Side-chain swaps in a minibinder against an archaeal DUF424 protein

The target, a DUF424 domain-containing protein from unclassified archaea: MHGLRRQVPHKNMIFSKTHKSGNELLLSACDSSLIGSKLTNGEGGVIEVSENFYGNTETTPEQLLILIRSATIVNLLGQETIKAAAENKICTPENIITIQGVPHAQIFRIF

The starting binder, an 87-residue helical design: MSIEELFNEVLTQLYIAKGLGDKQVWNTYKQKLEEAKSSPEKLKSVVRKLLLTIDAYKDQVPEEYHPQFEKLKKVAEEFLKALEEAQ

The site spanned target strands bearing H19, L26, V46, I73 and F108, a loop around N41 and E43, and a helix carrying F53. The binder met it mainly through its second and third helices and the turn after its first. All structures and effects on binding were computed by structure prediction, not measured. Each candidate was built on the best design so far, the incumbent, and compared with it.

Candidate 1 swapped G to K at position 19, at the end of the binder's first helix, where glycine only grazed target N41, E43 and G45. Predicted affinity was higher than for the starting design. The lysine formed a salt bridge with target E43, suggesting that a long, positive side chain suited this acidic spot. This candidate became the incumbent.

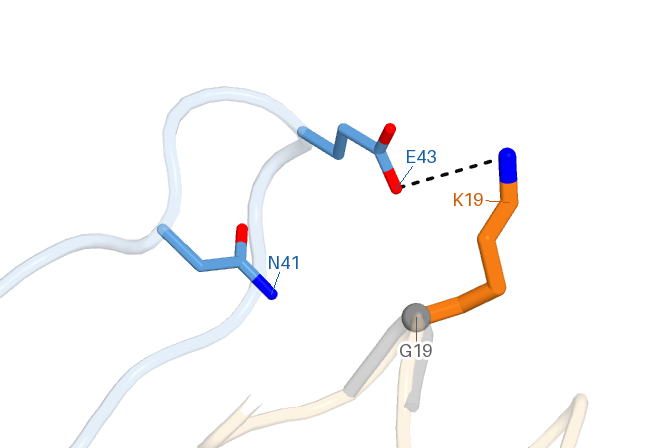
G to K at position 19 near target N41 and E43, with the old side chain gray, the new one orange and target residues blue. Each close-up shows one of several predicted models, with close polar atoms joined by dashes; only those that persist from model to model count as bonds in the text.

Candidate 2 swapped L to M at position 52, in the third helix, where leucine lay against target H19, K20, S21, E24, L25 and L26. Its modelled binding fell short of the incumbent's. Methionine touched the same residues, so the contacts did not explain the loss, though branched, less flexible leucine may have fitted more snugly.

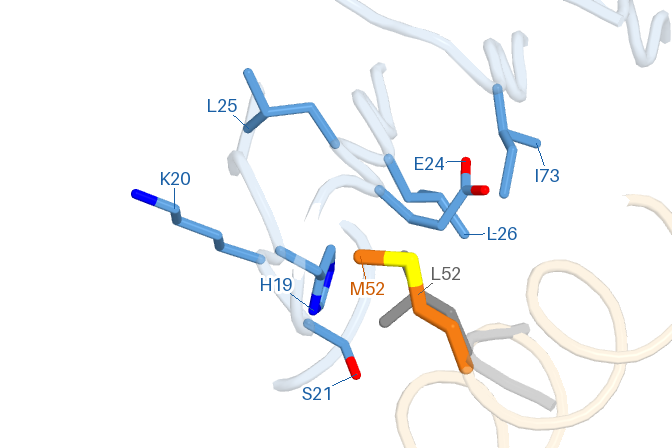
L to M at position 52, with target H19, K20, S21, E24, L25, L26 and I73.

Candidate 3 swapped G to I at position 21, in the turn, where the glycine backbone hydrogen-bonded to target N41. One would expect this variant to bind more weakly than the incumbent. Isoleucine only brushed the target, and both that bond and the backbone bond between binder L20 and target V46 disappeared. The turn probably needed glycine's small size or its unusual backbone angles.

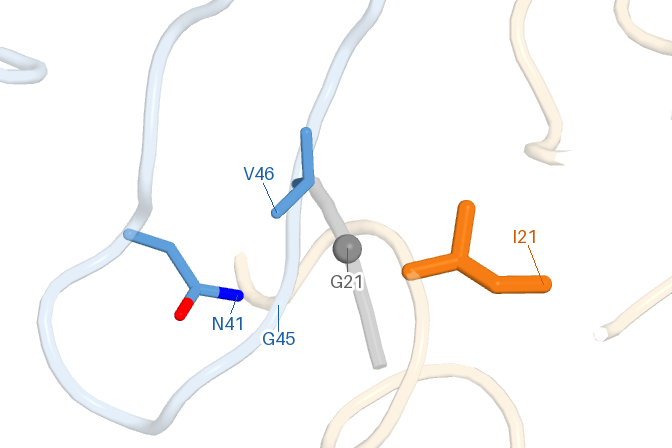
G to I at position 21, with target N41, G45 and V46.

Candidate 4 swapped T to N at position 28, in the second helix, where threonine rested on target F108. The swap was predicted to benefit binding. Asparagine kept that contact and added a hydrogen bond to the backbone of target Q106, its longer amide apparently reaching a strand that threonine's hydroxyl had not. The new incumbent carried both K19 and N28.

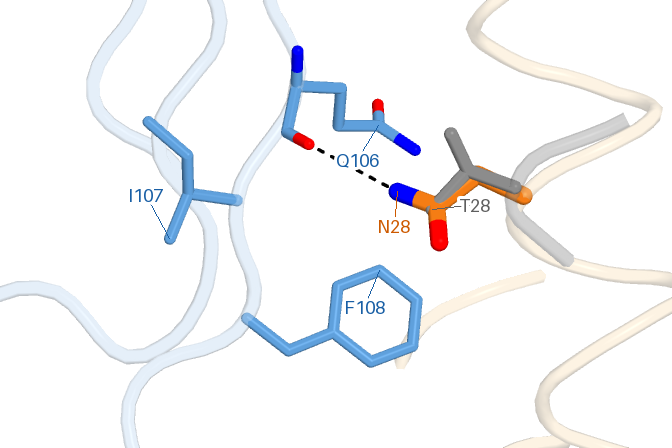
T to N at position 28, with target Q106, I107 and F108.

Candidate 5 swapped Y to F at position 29, whose ring in the second helix also leaned on target F108. This likely left complex formation about the same. Phenylalanine touched target I73 as well as F108, and the hydroxyl seemed dispensable. A tie did not displace the incumbent, so Y29 stayed.

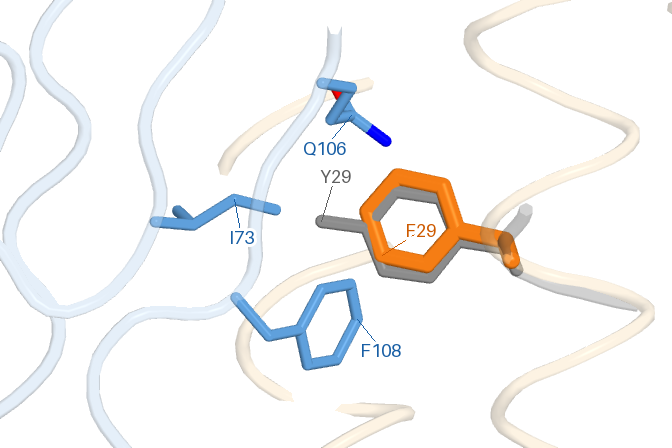
Y to F at position 29, with target I73, Q106 and F108.

Candidate 6 swapped L to Y at position 20, a first-helix residue joined to target V46 by a backbone-to-backbone hydrogen bond. Predicted affinity was lower than the incumbent's. Tyrosine made only glancing contact, and that bond was lost, along with binder K19's bonds to target N41 and E43. The bulky ring may have shifted the end of the helix.

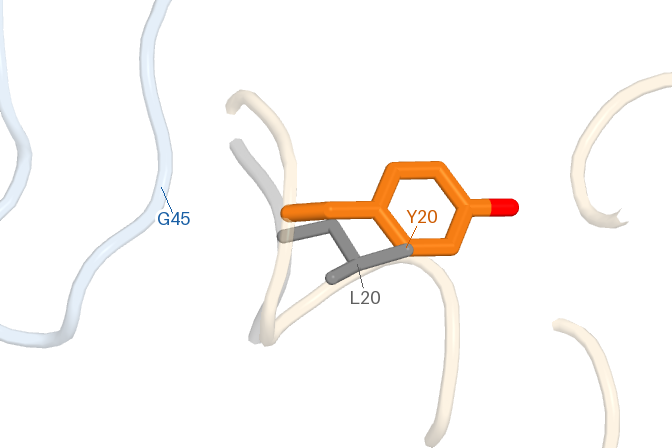
L to Y at position 20, with target G45.

Candidate 7 swapped D to E at position 22, in the turn, where aspartate sat against target I47 and hydrogen-bonded to target H104. In the prediction it underperformed the incumbent. Glutamate touched target I47 and I99 but lost H104. With the charge unchanged, the extra methylene probably put the carboxylate out of register.

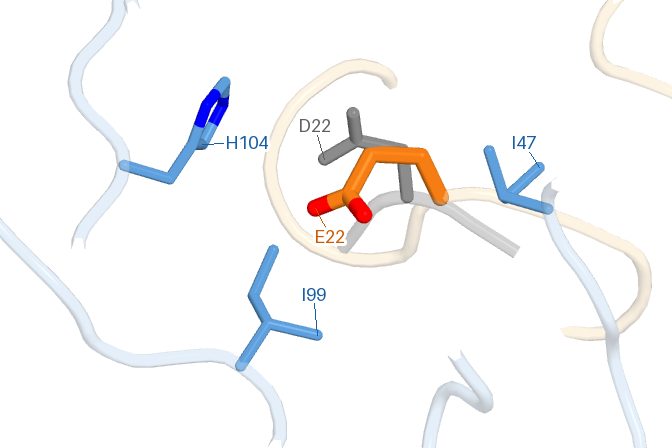
D to E at position 22, with target I47, I99 and H104.

Candidate 8 swapped K to P at position 23, at the start of the second helix, where lysine had no lasting target contact in the incumbent. One would expect it to bind about as tightly. Proline settled against target N41, and was probably tolerated because a helix's first turn can accommodate its ring. K23 stayed.

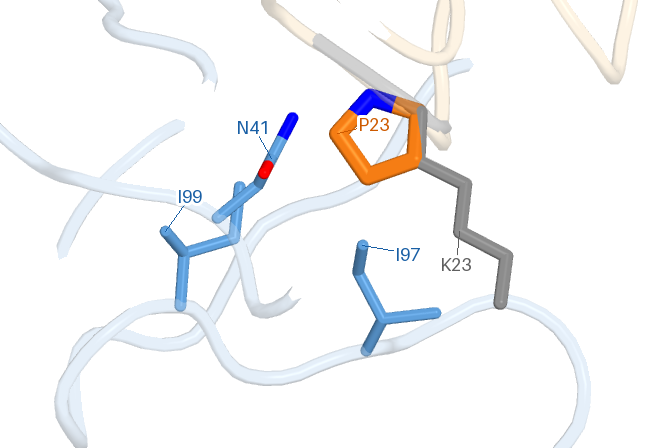
K to P at position 23, with target N41, I97 and I99.

Candidate 9 swapped E to Q at position 77, a fourth-helix residue with no stable target contact. The swap was predicted to be neutral for binding. Glutamine also stayed clear of the target, so this charge seemed unimportant to the interface, and the incumbent stood.

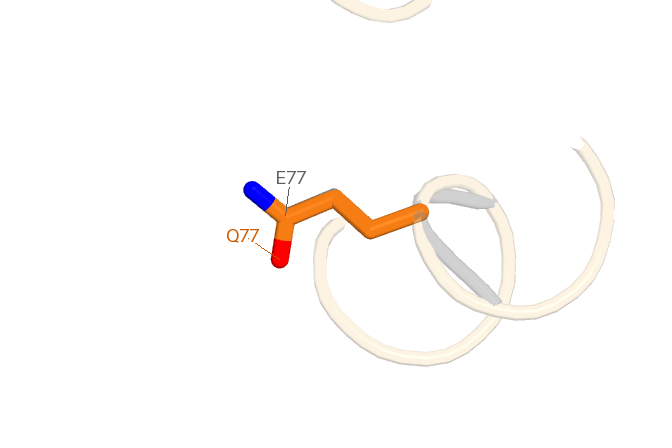
E to Q at position 77, with no target residue close enough to draw.

Candidate 10 swapped K to A at position 18, in the first helix, where lysine scarcely reached target N41. Complex formation was likely unaffected. Alanine made the same marginal contact, suggesting that the long side chain had contributed little. The swap was not kept.

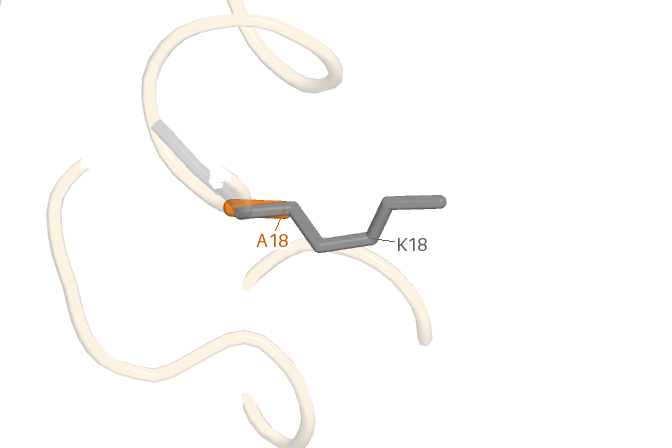
K to A at position 18, with no target residue near enough to show.

Candidate 11 swapped I to P at position 3, early in the first helix and away from the interface. Predicted affinity was similar to the incumbent's. Proline found no target partner either, and presumably disturbed little so near the chain's start. I3 remained.

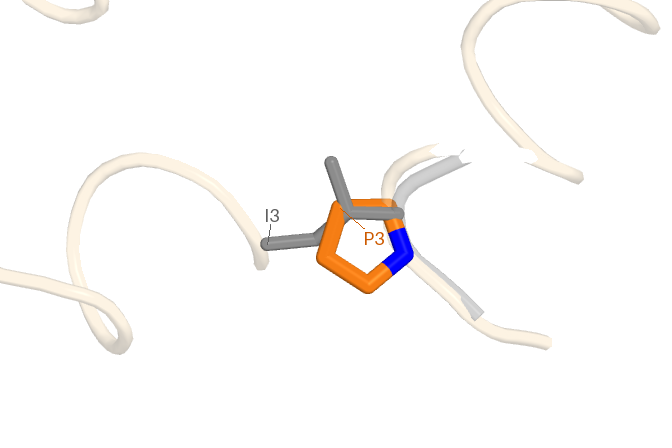
I to P at position 3, with no target residue within drawing range.

Candidate 12 swapped A to R at position 56, in the third helix, where alanine nestled against target H19 and F53. Its computed binding trailed the incumbent's. Arginine touched the same pair and gained no polar bond. It may have been too large and too charged for a spot that a methyl group had filled.

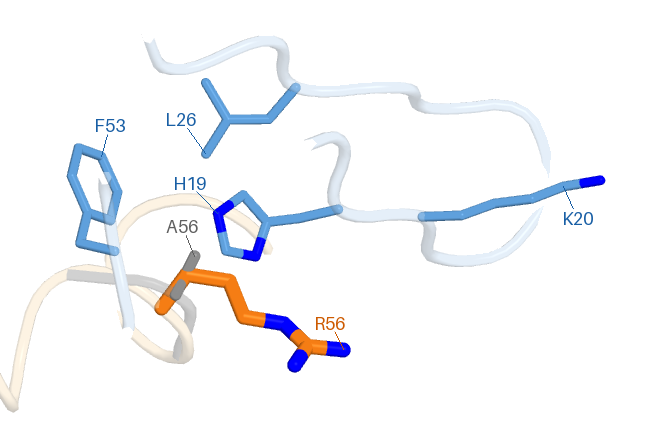
A to R at position 56, with target H19, K20, L26 and F53.

Candidate 13 swapped P to L at position 62, in the loop after the third helix, where proline lay on target V46 and E48. One would expect binding roughly as tight as the incumbent's. Leucine kept both contacts, so another nonpolar side chain apparently served. Binder K19's salt bridge also dropped out, a caution against reading too much into any one contact. P62 stayed.

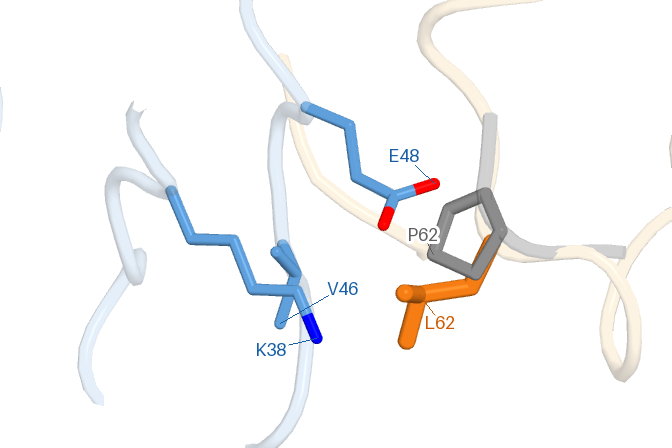
P to L at position 62, with target K38, V46 and E48.

Candidate 14 swapped L to G at position 20, again the residue whose backbone paired with target V46. The swap was predicted to harm binding. Glycine hardly met V46, and both the backbone bond and binder K19's salt bridge vanished. Since a larger and a smaller residue each lost these bonds, leucine probably held the local backbone in position.

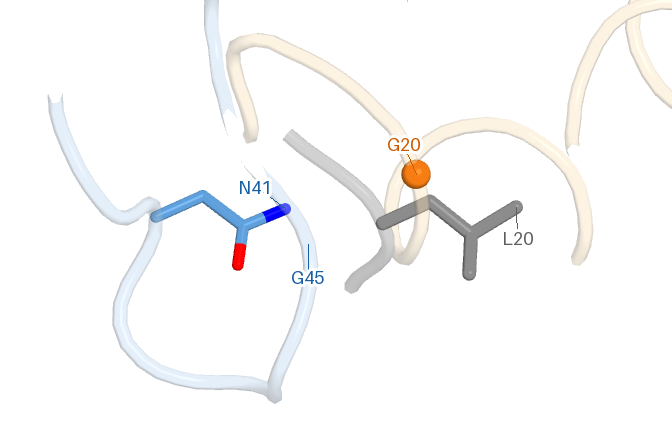
L to G at position 20, with target N41 and G45.

Candidate 15 swapped K to G at position 19, restoring the starting residue. In the incumbent, this lysine bridged to target E43 and hydrogen-bonded through its backbone to target N41. The reversal likely disfavored complex formation. Glycine lost both interactions, supporting the view that lysine still helped with N28 present, perhaps by steadying the helix as well as by its charge.

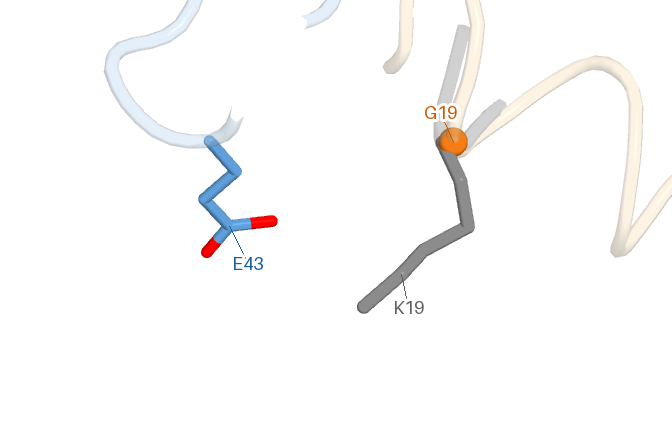
K to G at position 19, with target E43.

Candidate 16 swapped L to Y at position 52, the leucine seated on target H19 to S21 and E24 to L26. Predicted affinity was lower than the incumbent's. Tyrosine hydrogen-bonded to the backbones of target H19 and L26 and reached I73, but gave up packing on H19, K20 and L25, while binder A56 lost target H19. As with methionine, leucine's shape seemed the better fit, here despite the added hydrogen bonds.

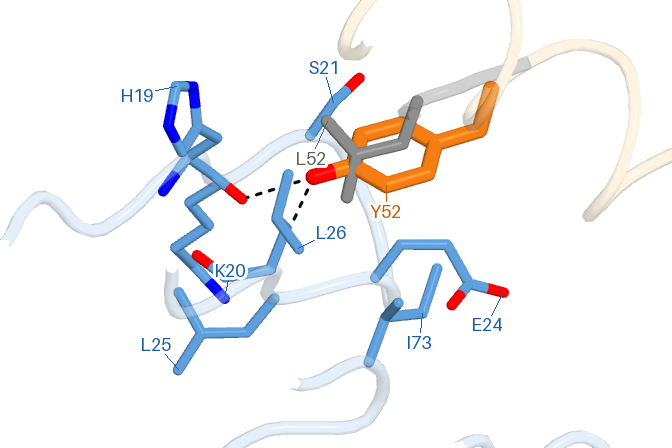
L to Y at position 52, with target H19, K20, S21, E24, L25, L26 and I73.

Candidate 17 swapped P to G at position 62, the loop proline resting on target V46 and E48. Its modelled binding was weaker than the incumbent's. Glycine lost V46 and only skimmed E48. Because leucine had been tolerated, the likely cause was lost side-chain packing more than any need for proline's ring.

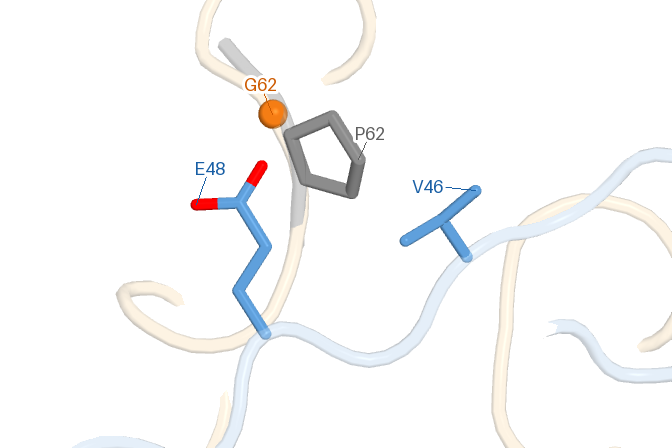
P to G at position 62, with target V46 and E48.

The best design overall was candidate 4, carrying G to K at position 19 and T to N at position 28. It was predicted to bind far better than the starting design, with a confidently modelled interface.

Its sequence: MSIEELFNEVLTQLYIAKKLGDKQVWNNYKQKLEEAKSSPEKLKSVVRKLLLTIDAYKDQVPEEYHPQFEKLKKVAEEFLKALEEAQ

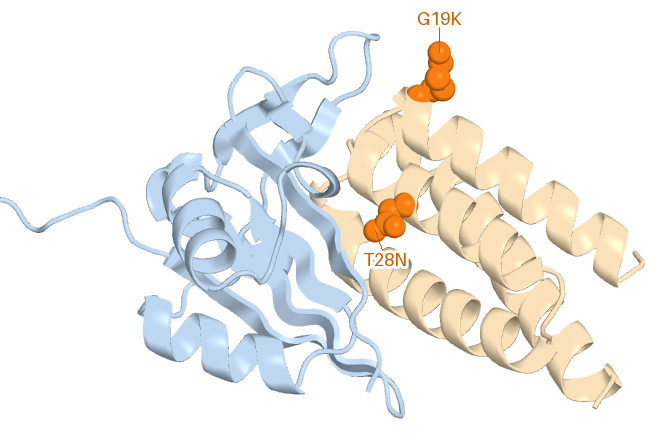
The final complex, with the target pale blue, the binder pale orange and the side chains that differ from the start as orange spheres.

For this target, the predictions favored a precisely shaped turn in the binder: lysine at 19 facing target E43, leucine at 20 supporting the backbone bond to target V46, glycine at 21 beside target N41, and a short aspartate at 22 for target H104. Further along, they favored asparagine at 28 for the backbone of target Q106, either tested aromatic at 29 against target F108, leucine at 52 on the patch from target H19 to L26, a small residue at 56 by target F53, and proline or leucine at 62 on target V46. Binder Q24, V25, K32, K49, Y57, D59 and Q60 also contacted the target but were never varied, while positions 3, 18, 23 and 77 tolerated the swaps tried. The changes to avoid, by these predictions, were longer or bulkier side chains at 20, 21, 22, 52 and 56, and glycine at 19, 20 or 62.